# Designing a nanobody against a MarR family regulator

The site on this target, a MarR family transcriptional regulator from Atopobiaceae, poses a problem of mixed chemistry. Nonpolar side chains lie among acidic and basic ones, spread over helices, strands and loops. A binder has to displace water from such a surface without leaving buried charges unpaired.

Target sequence, which may be one domain of the protein: MPRTARKAGDGPRRLTKTEIAILAYVGEHEGEGCSKSAIAESLGRNVKTIDRLVSALRADGLLVVEPRWAENGGQLASCYRLARAK

The starting binder is a 116-residue nanobody (VHH): EVQLVESGGGLVQAGGSLRLSCAASGSSLDIALIGWYRQAPGKQRVVVASITSDGETSYSNSVKGRFTISRDNAKNTVYLQMNSLKPEDTAVYYCWLISNTPPLYWGQGTQVTVSS

Predicted starting complex, target first:
């Protein structure tokens, strides 16, 4: 979207170090498939913590879920990629 | 708002060198991580190198010892020095940037072609 005026207080929130690590991991593994479990294992974090942070990053428009499908039509585990700026 | 401008790509013979630059412009940029990835035709993007705000670097195994990432904090510019280039290094190279605040930023890419 081109510019529109924004109200004071609508600025972006500061990301935590763990959120930055998630984004770095996803960016480094685009094209390889990355699940929440893989992220959690790589970062040494609890999967529930990763789930909450991924949800927050998706809500902020920073991560996109890419659904994956087997040839038989069954859904494979989703993976994540970084959202692209236009 | 931040813009990323890549430069330095081109055609080079195998064994040659290129230096890519990614200049980040915009107000109040607080970089957490900036890096390079590449995409060859018909292939998925793969990470090449990254550098954190603390200066920690990471390289893919395919480029270790040949490529060096560095940054100039005064200019908000990141460099990728590519030595001993091989034809398999042929790709579009993109820089990407994670700031400490959203959004994320991506460059438009610069073509590197290595002929044998």

Structures and outcomes alike are in silico predictions, a model's assessment of the interface rather than measurements. Numbering is sequential along each chain and follows no antibody scheme. Each trial applies substitutions chosen by a script to the current lead, the best design so far. At first that is the starting design, which the model cannot place reliably on the target.

## Trial 1: T101G

When you put T101G into the binder, predicted affinity for the target falls. The substitution strips a small, branched side chain from CDR3. Glycine may make the loop more flexible and costlier to order, but neither design has a dependable pose in which to check this. Thr101 stays.

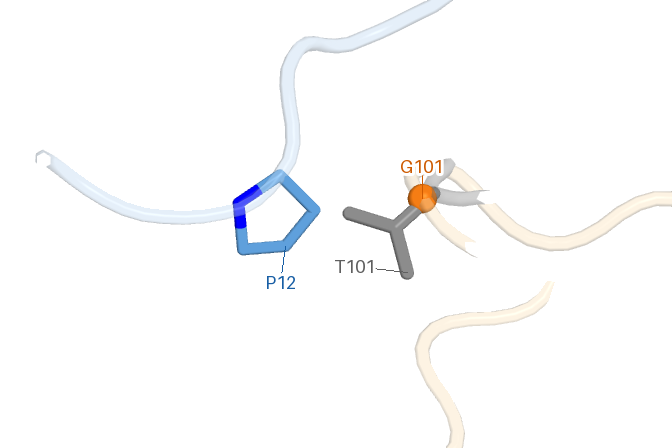
T101G near target Pro12, with the old binder laid onto the new pose; in close-ups the old side chain is gray, the new one orange and target residues blue. Only one of the repeated predictions is pictured each time, with dashes for its possible hydrogen bonds; the text goes by what most predictions agree on, which may be fewer bonds.

## Trial 2: S99T

S99T is likely a wash for predicted binding. Threonine keeps the hydroxyl at this CDR3 position and adds a methyl group. The binder's placement remains uncertain after this conservative change, and the starting design is still the current lead.

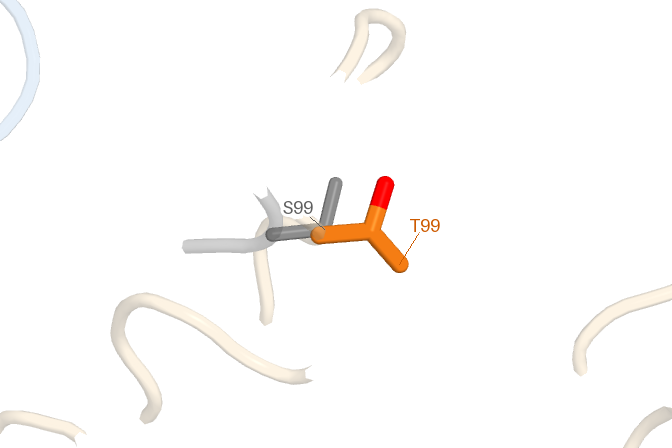
S99T, with no target residue close enough to be drawn.

## Trial 3: S50T/P102A/L104P

Per the model, binding after S50T/P102A/L104P moves downward relative to the current lead. CDR2 gains a methyl group, while CDR3 loses one proline and acquires another in place of a leucine. Moving a backbone constraint could reshape the loop, but no trustworthy contacts exist to test that idea or separate the three effects. None is kept.

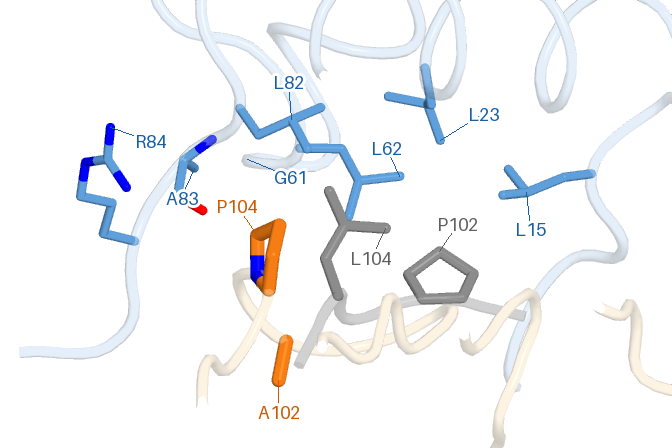
L104P and P102A, with target residues including Leu15, Leu62, Ala83 and Arg84.

## Trial 4: A32S/T101D

Once A32S/T101D is introduced, the modelled interaction with the target weakens. Both substitutions add polarity, a hydroxyl in CDR1 and a negative charge in CDR3. Such groups are costly to bury without partners, although the cause remains open because neither design settles into a clear pose. The pair is dropped.

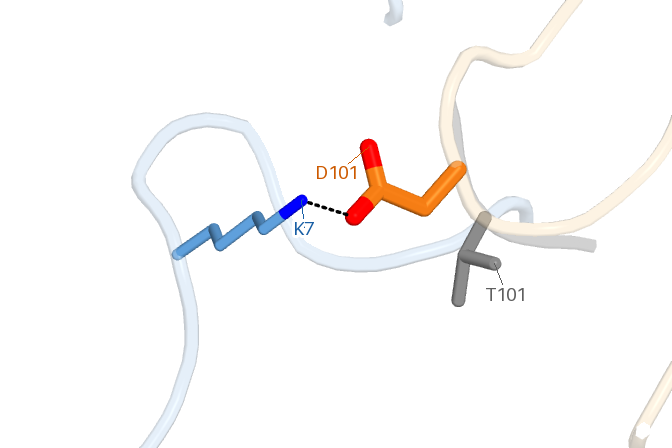
T101D near target Lys7, with the old binder laid onto the new pose.

## Trial 5: D30S/I98G/L104Y

The D30S/I98G/L104Y variant is expected to bind less tightly than the current lead. It removes a charge from CDR1, and in CDR3 it removes one nonpolar side chain and makes another aromatic. With the binding geometry unresolved, the loss cannot be traced to any one change. The starting design is retained.

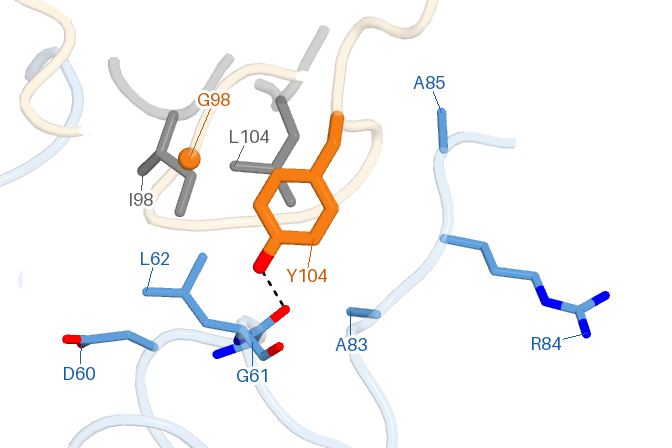
L104Y and I98G, with the old binder laid onto the new pose and target residues including Asp60, Leu62 and Arg84.

## Trial 6: S50K/P103I

When you put S50K/P103I into the binder, computed affinity holds about steady. CDR2 gains a positive charge, and CDR3 exchanges a rigid proline for a branched hydrocarbon. The model still finds no convincing placement, so there are no contacts to interpret. Neither substitution is carried forward.

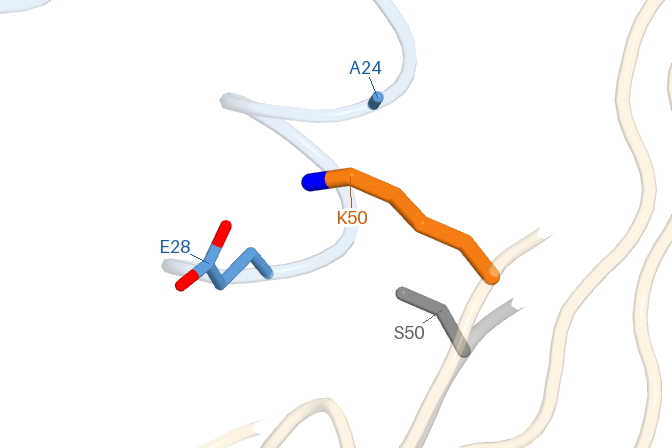
S50K, with target Ala24 and Glu28.

## Trial 7: S99M

S99M is predicted to make little difference to binding. The docking is uncertain with either side chain at this CDR3 position. Since threonine and the much longer methionine both fare about like serine, the position appears tolerant, at least in the starting design. Ser99 remains.

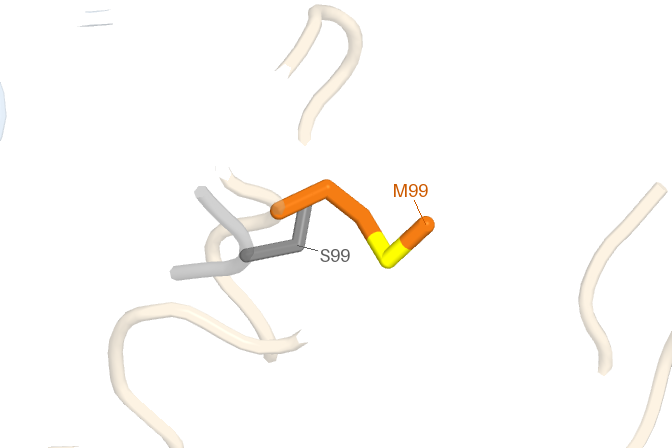
S99M, with no target residue near enough to appear.

## Trial 8: S58R/N100M/P102A

Per the model, S58R/N100M/P102A moves binding upward, and the variant becomes the current lead. Its parent offers no reliable contacts for comparison, but this design takes a defined pose.

In CDR2, Arg58 lies against target Ala24, Tyr25 and Glu28 and forms a salt bridge with the glutamate. Arginine suits this helical stretch because it offers both a long surface for packing and a terminal positive charge. In CDR3, Met100 rests on target Arg14 and Ile20, while its backbone hydrogen-bonds to the backbone of target Leu15. Binder Ala102 also sits against that leucine. All three new residues reach the target, but they arrive together, so their shares of the gain are unknown.

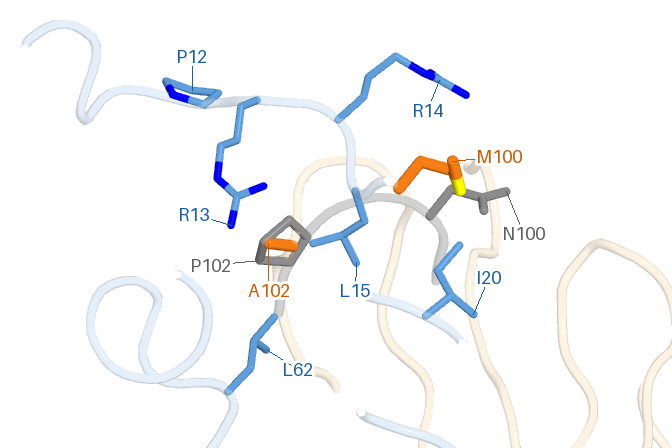
N100M and P102A, with target residues including Arg14, Leu15 and Ile20.

## Trial 9: R58Y/M100N

Once R58Y/M100N is introduced, the predicted interaction weakens. The pose also becomes uncertain. Tyrosine cannot reproduce the salt bridge from binder Arg58 to target Glu28, and asparagine is shorter and more polar than the methionine that covers target Arg14 and Ile20. Either change could account for the decline, and the current lead keeps Arg58 and Met100.

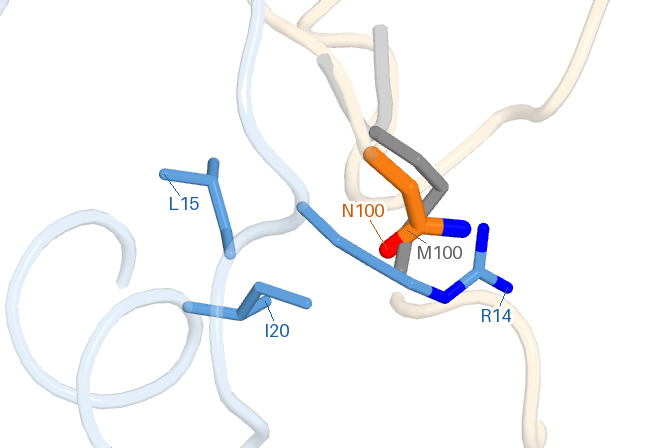
M100N, with target Arg14, Leu15 and Ile20.

## Trial 10: M100N/L104E

The M100N/L104E variant is expected to bind far less tightly than the current lead. Before the change, binder Met100 meets target Arg14, Leu15 and Ile20, and binder Leu104 lies against target Ala83 and Arg84. Afterward, no pose can be trusted.

A glutamate near an arginine might seem attractive, but it puts a charge where leucine supplies nonpolar packing, which plausibly costs more than it returns. Asn100 may share the responsibility. Both CDR3 substitutions are discarded.

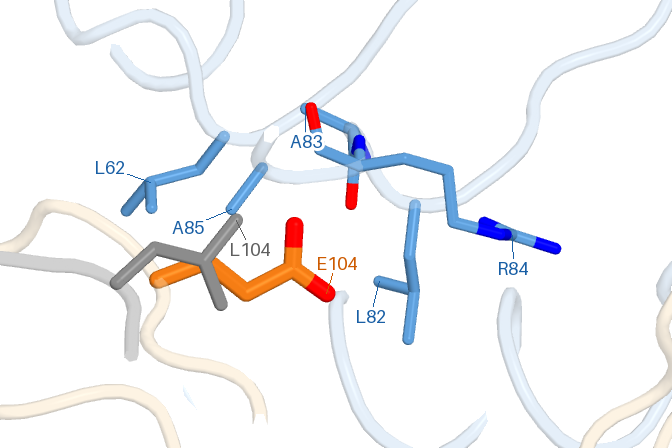
L104E, with the variant laid onto the earlier design's pose beside target Leu62, Leu82, Ala83, Arg84 and Ala85.

## Trial 11: R58K/M100Q

When you put R58K/M100Q into the binder, modelled affinity falls. Lys58 preserves the salt bridge to target Glu28 and the contact with Ala24, but loses arginine's contact with Tyr25. Gln100 only grazes target Arg13, Arg14, Leu15 and Ile20, without the backbone hydrogen bond that Met100 makes. Keeping the charge pair is evidently not enough when packing loosens at both positions. The current lead stands.

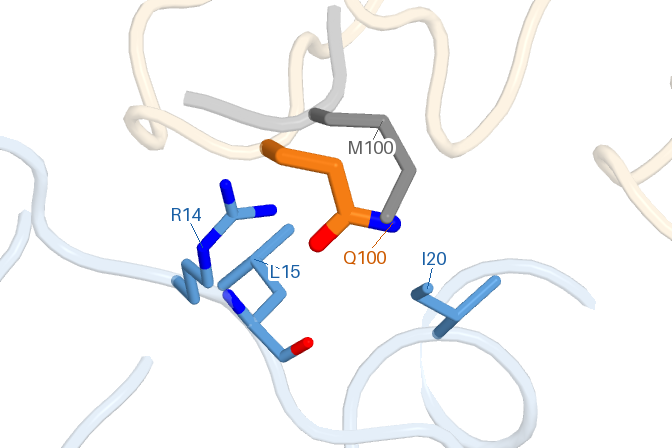
M100Q in the R58K/M100Q variant, with target Arg14, Leu15 and Ile20.

## Trial 12: T101G

T101G, now applied to the design from trial 8, is likely a setback for predicted binding. Binder Thr101 merely brushes target Arg13 and Arg14, yet with glycine the pose loses definition. Those light contacts hardly explain the result. As trial 1 goes the same way, a reasonable inference is that threonine helps hold CDR3 in shape. It is kept again.

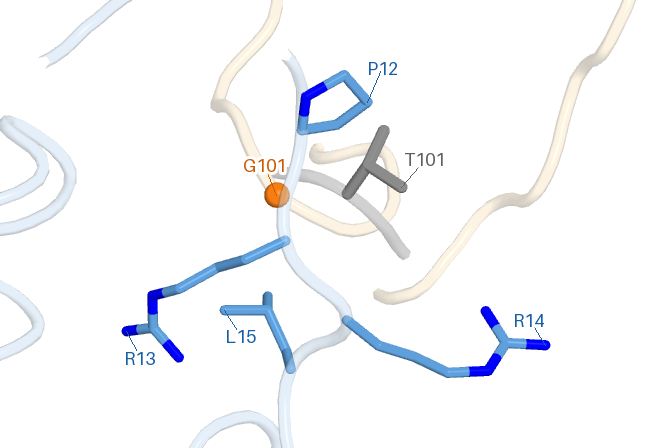
T101G, with target Pro12, Arg13, Arg14 and Leu15.

## Trial 13: M100Q

Per the model, binding after M100Q alone moves neither clearly up nor down. Gln100 retains the packing against target Arg14 and the backbone hydrogen bond to Leu15, but gives up Ile20. Elsewhere, binder framework residue Arg45 gains a salt bridge with target Glu30 while approaching the like charge of target Arg81.

Glutamine is close to methionine in length, so reach and backbone pairing may matter more here than a nonpolar tip. The result also points to R58K as the liability in trial 11, at least in combination with Gln100. The current lead keeps Met100.

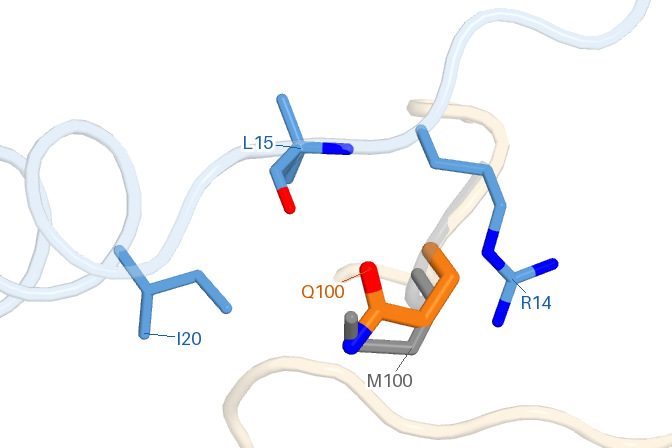
M100Q as a single substitution, with target Arg14, Leu15 and Ile20.

## Trial 14: A32K/L33F

Once A32K/L33F is introduced, the computed interaction weakens. In the current lead, these CDR1 residues face a nonpolar stretch of helix, with Ala32 against target Ile20 and Leu33 against target Leu23 and Ala24. The variant cannot be placed with confidence. A long charged chain and an aromatic ring may crowd a close fit, though their effects are not separated. Neither is adopted.

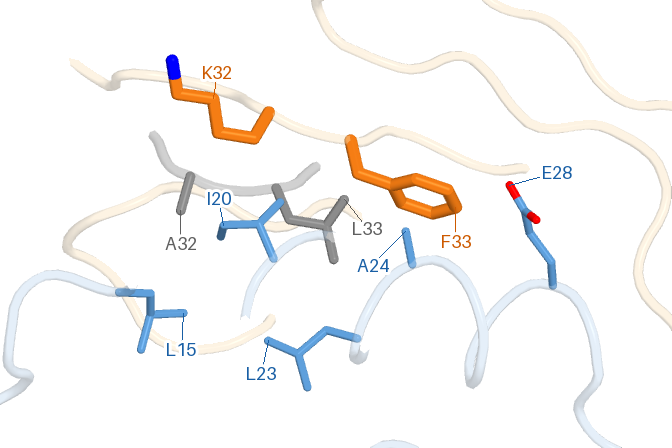
L33F and A32K, with target residues including Ile20, Leu23 and Ala24.

## Trial 15: L104F

The L104F variant should, by prediction, bind more tightly than the current lead. Phe104 keeps leucine's contacts with target Ala83 and Arg84 and extends to target Leu62. The larger ring probably covers more of this patch without bringing a polar group to bury. Proline, tyrosine and glutamate at this CDR3 position all appear in losing variants, but always alongside other changes. Here the effect is isolated, and Phe104 joins the current lead.

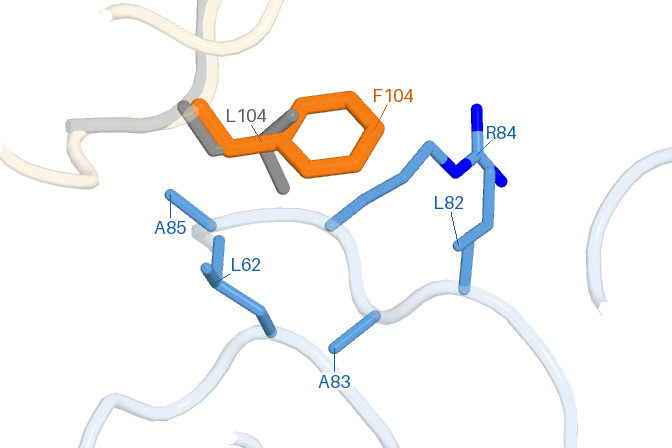
L104F, with target Leu62, Leu82, Ala83, Arg84 and Ala85.

## Trial 16: S28G/P103R

When you put S28G/P103R into the binder, predicted affinity rises sharply. Direct contacts do not explain so large a gain. Position 28 in CDR1 has no persistent contact with the target before or after, and in CDR3, Arg103 only skims target Leu62 where Pro103 has no steady partner.

Other contacts do appear: binder framework residue Gln44 hydrogen-bonds to target Glu66, and binder Ala102 regains the packing against target Leu15 seen in trial 8. Removing a proline or adding a glycine may let the backbone settle into a better fit. Both substitutions are carried forward, with the credit undivided.

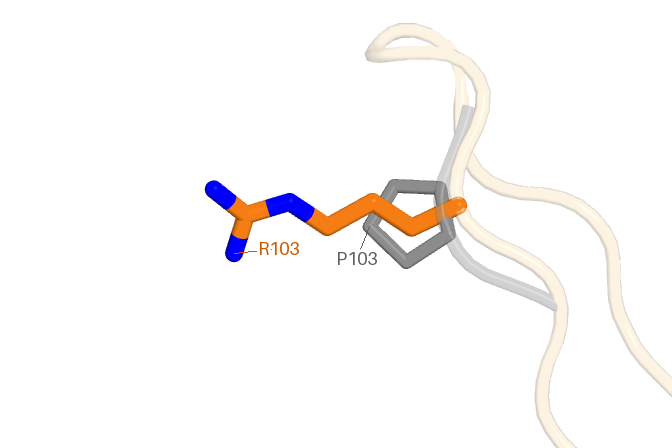
P103R, with no target residue close enough to be drawn.

## Trial 17: R103I

R103I is likely neutral for modelled binding. The faint contact between binder Arg103 and target Leu62 disappears, and isoleucine finds no lasting replacement. Arginine's charge therefore seems unnecessary for the gain in trial 16, leaving the loss of proline, the arrival of Gly28 or both as candidates. P103I brings no gain alongside S50K in trial 6, so any benefit of removing the proline probably depends on the surrounding sequence. Arg103 stays.

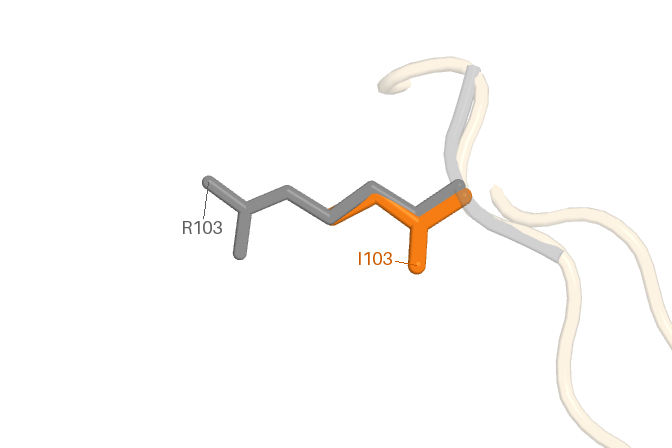
R103I, with no target residue near enough to appear.

## Trial 18: L33H

Per the model, L33H sends binding steeply downward. Binder Leu33 fits against target Leu23 and Ala24, whereas the histidine variant has no dependable pose. A flat, polar imidazole is presumably a poor match for this hydrocarbon surface. The loss with phenylalanine in trial 14 hints that shape matters too, although A32K complicates that comparison. Leu33 is retained.

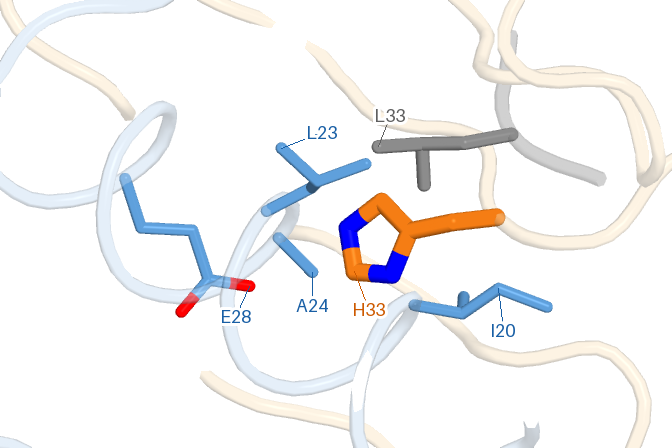
L33H, with target Ile20, Leu23, Ala24 and Glu28.

## The resulting design

The best design is the one from trial 16, which carries S28G/S58R/N100M/P102A/P103R/L104F. It is predicted to bind far better than the start, and its interface is modelled with confidence.

Final sequence: EVQLVESGGGLVQAGGSLRLSCAASGSGLDIALIGWYRQAPGKQRVVVASITSDGETRYSNSVKGRFTISRDNAKNTVYLQMNSLKPEDTAVYYCWLISMTARFYWGQGTQVTVSS

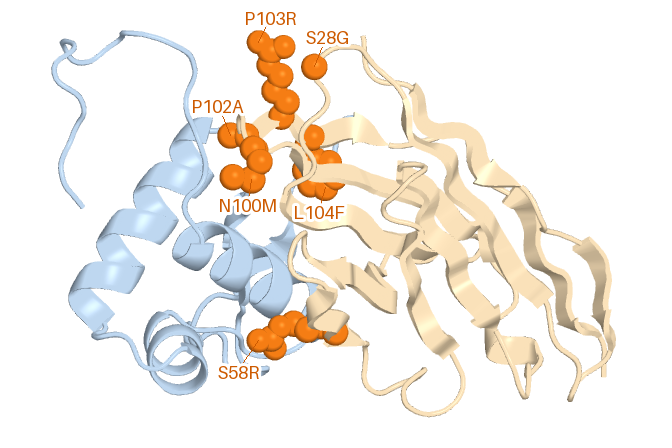
The whole final complex, with the target pale blue, the binder pale orange and side chains that differ from the start as orange spheres.

## What this target wants from a binder

The predictions favor a nonpolar core. Binder Ala32 and Thr52 meet target Ile20, Leu33 covers target Leu23 and Ala24, and Ile98 spans target Leu23 and Leu62. Aromatic residues extend this surface, with Phe104 on target Leu62, Leu82 and Ala83, Trp96 on target Leu82, and Trp106 on target Arg84 and Ala85. Single substitutions give the clearest support to an aliphatic side chain at 33 and a nonpolar ring at 104.

Around that core, the favored design pairs opposite charges. Binder Arg58 and Lys64 meet target Glu28, Asp30 meets target Arg14, Asp54 meets target Lys17, and Arg45 meets target Glu30 despite lying near target Arg81 and Arg84. Binder Gln44 adds a hydrogen bond to target Glu66. None of these positions is tested alone, but arginine appears preferable to lysine at 58.

In CDR3, the predictions favor methionine or glutamine at 100 with its backbone paired to target Leu15, and threonine over glycine at 101. The best design also sheds both prolines, placing Ala102 against target Leu15 and Asp60 and accepting arginine or isoleucine at 103. The predictions argue most directly against histidine at 33 and glycine at 101. On the weaker evidence of combined substitutions, they also disfavor extra bulk at 32 and 33, asparagine at 100 and a negative charge at 104.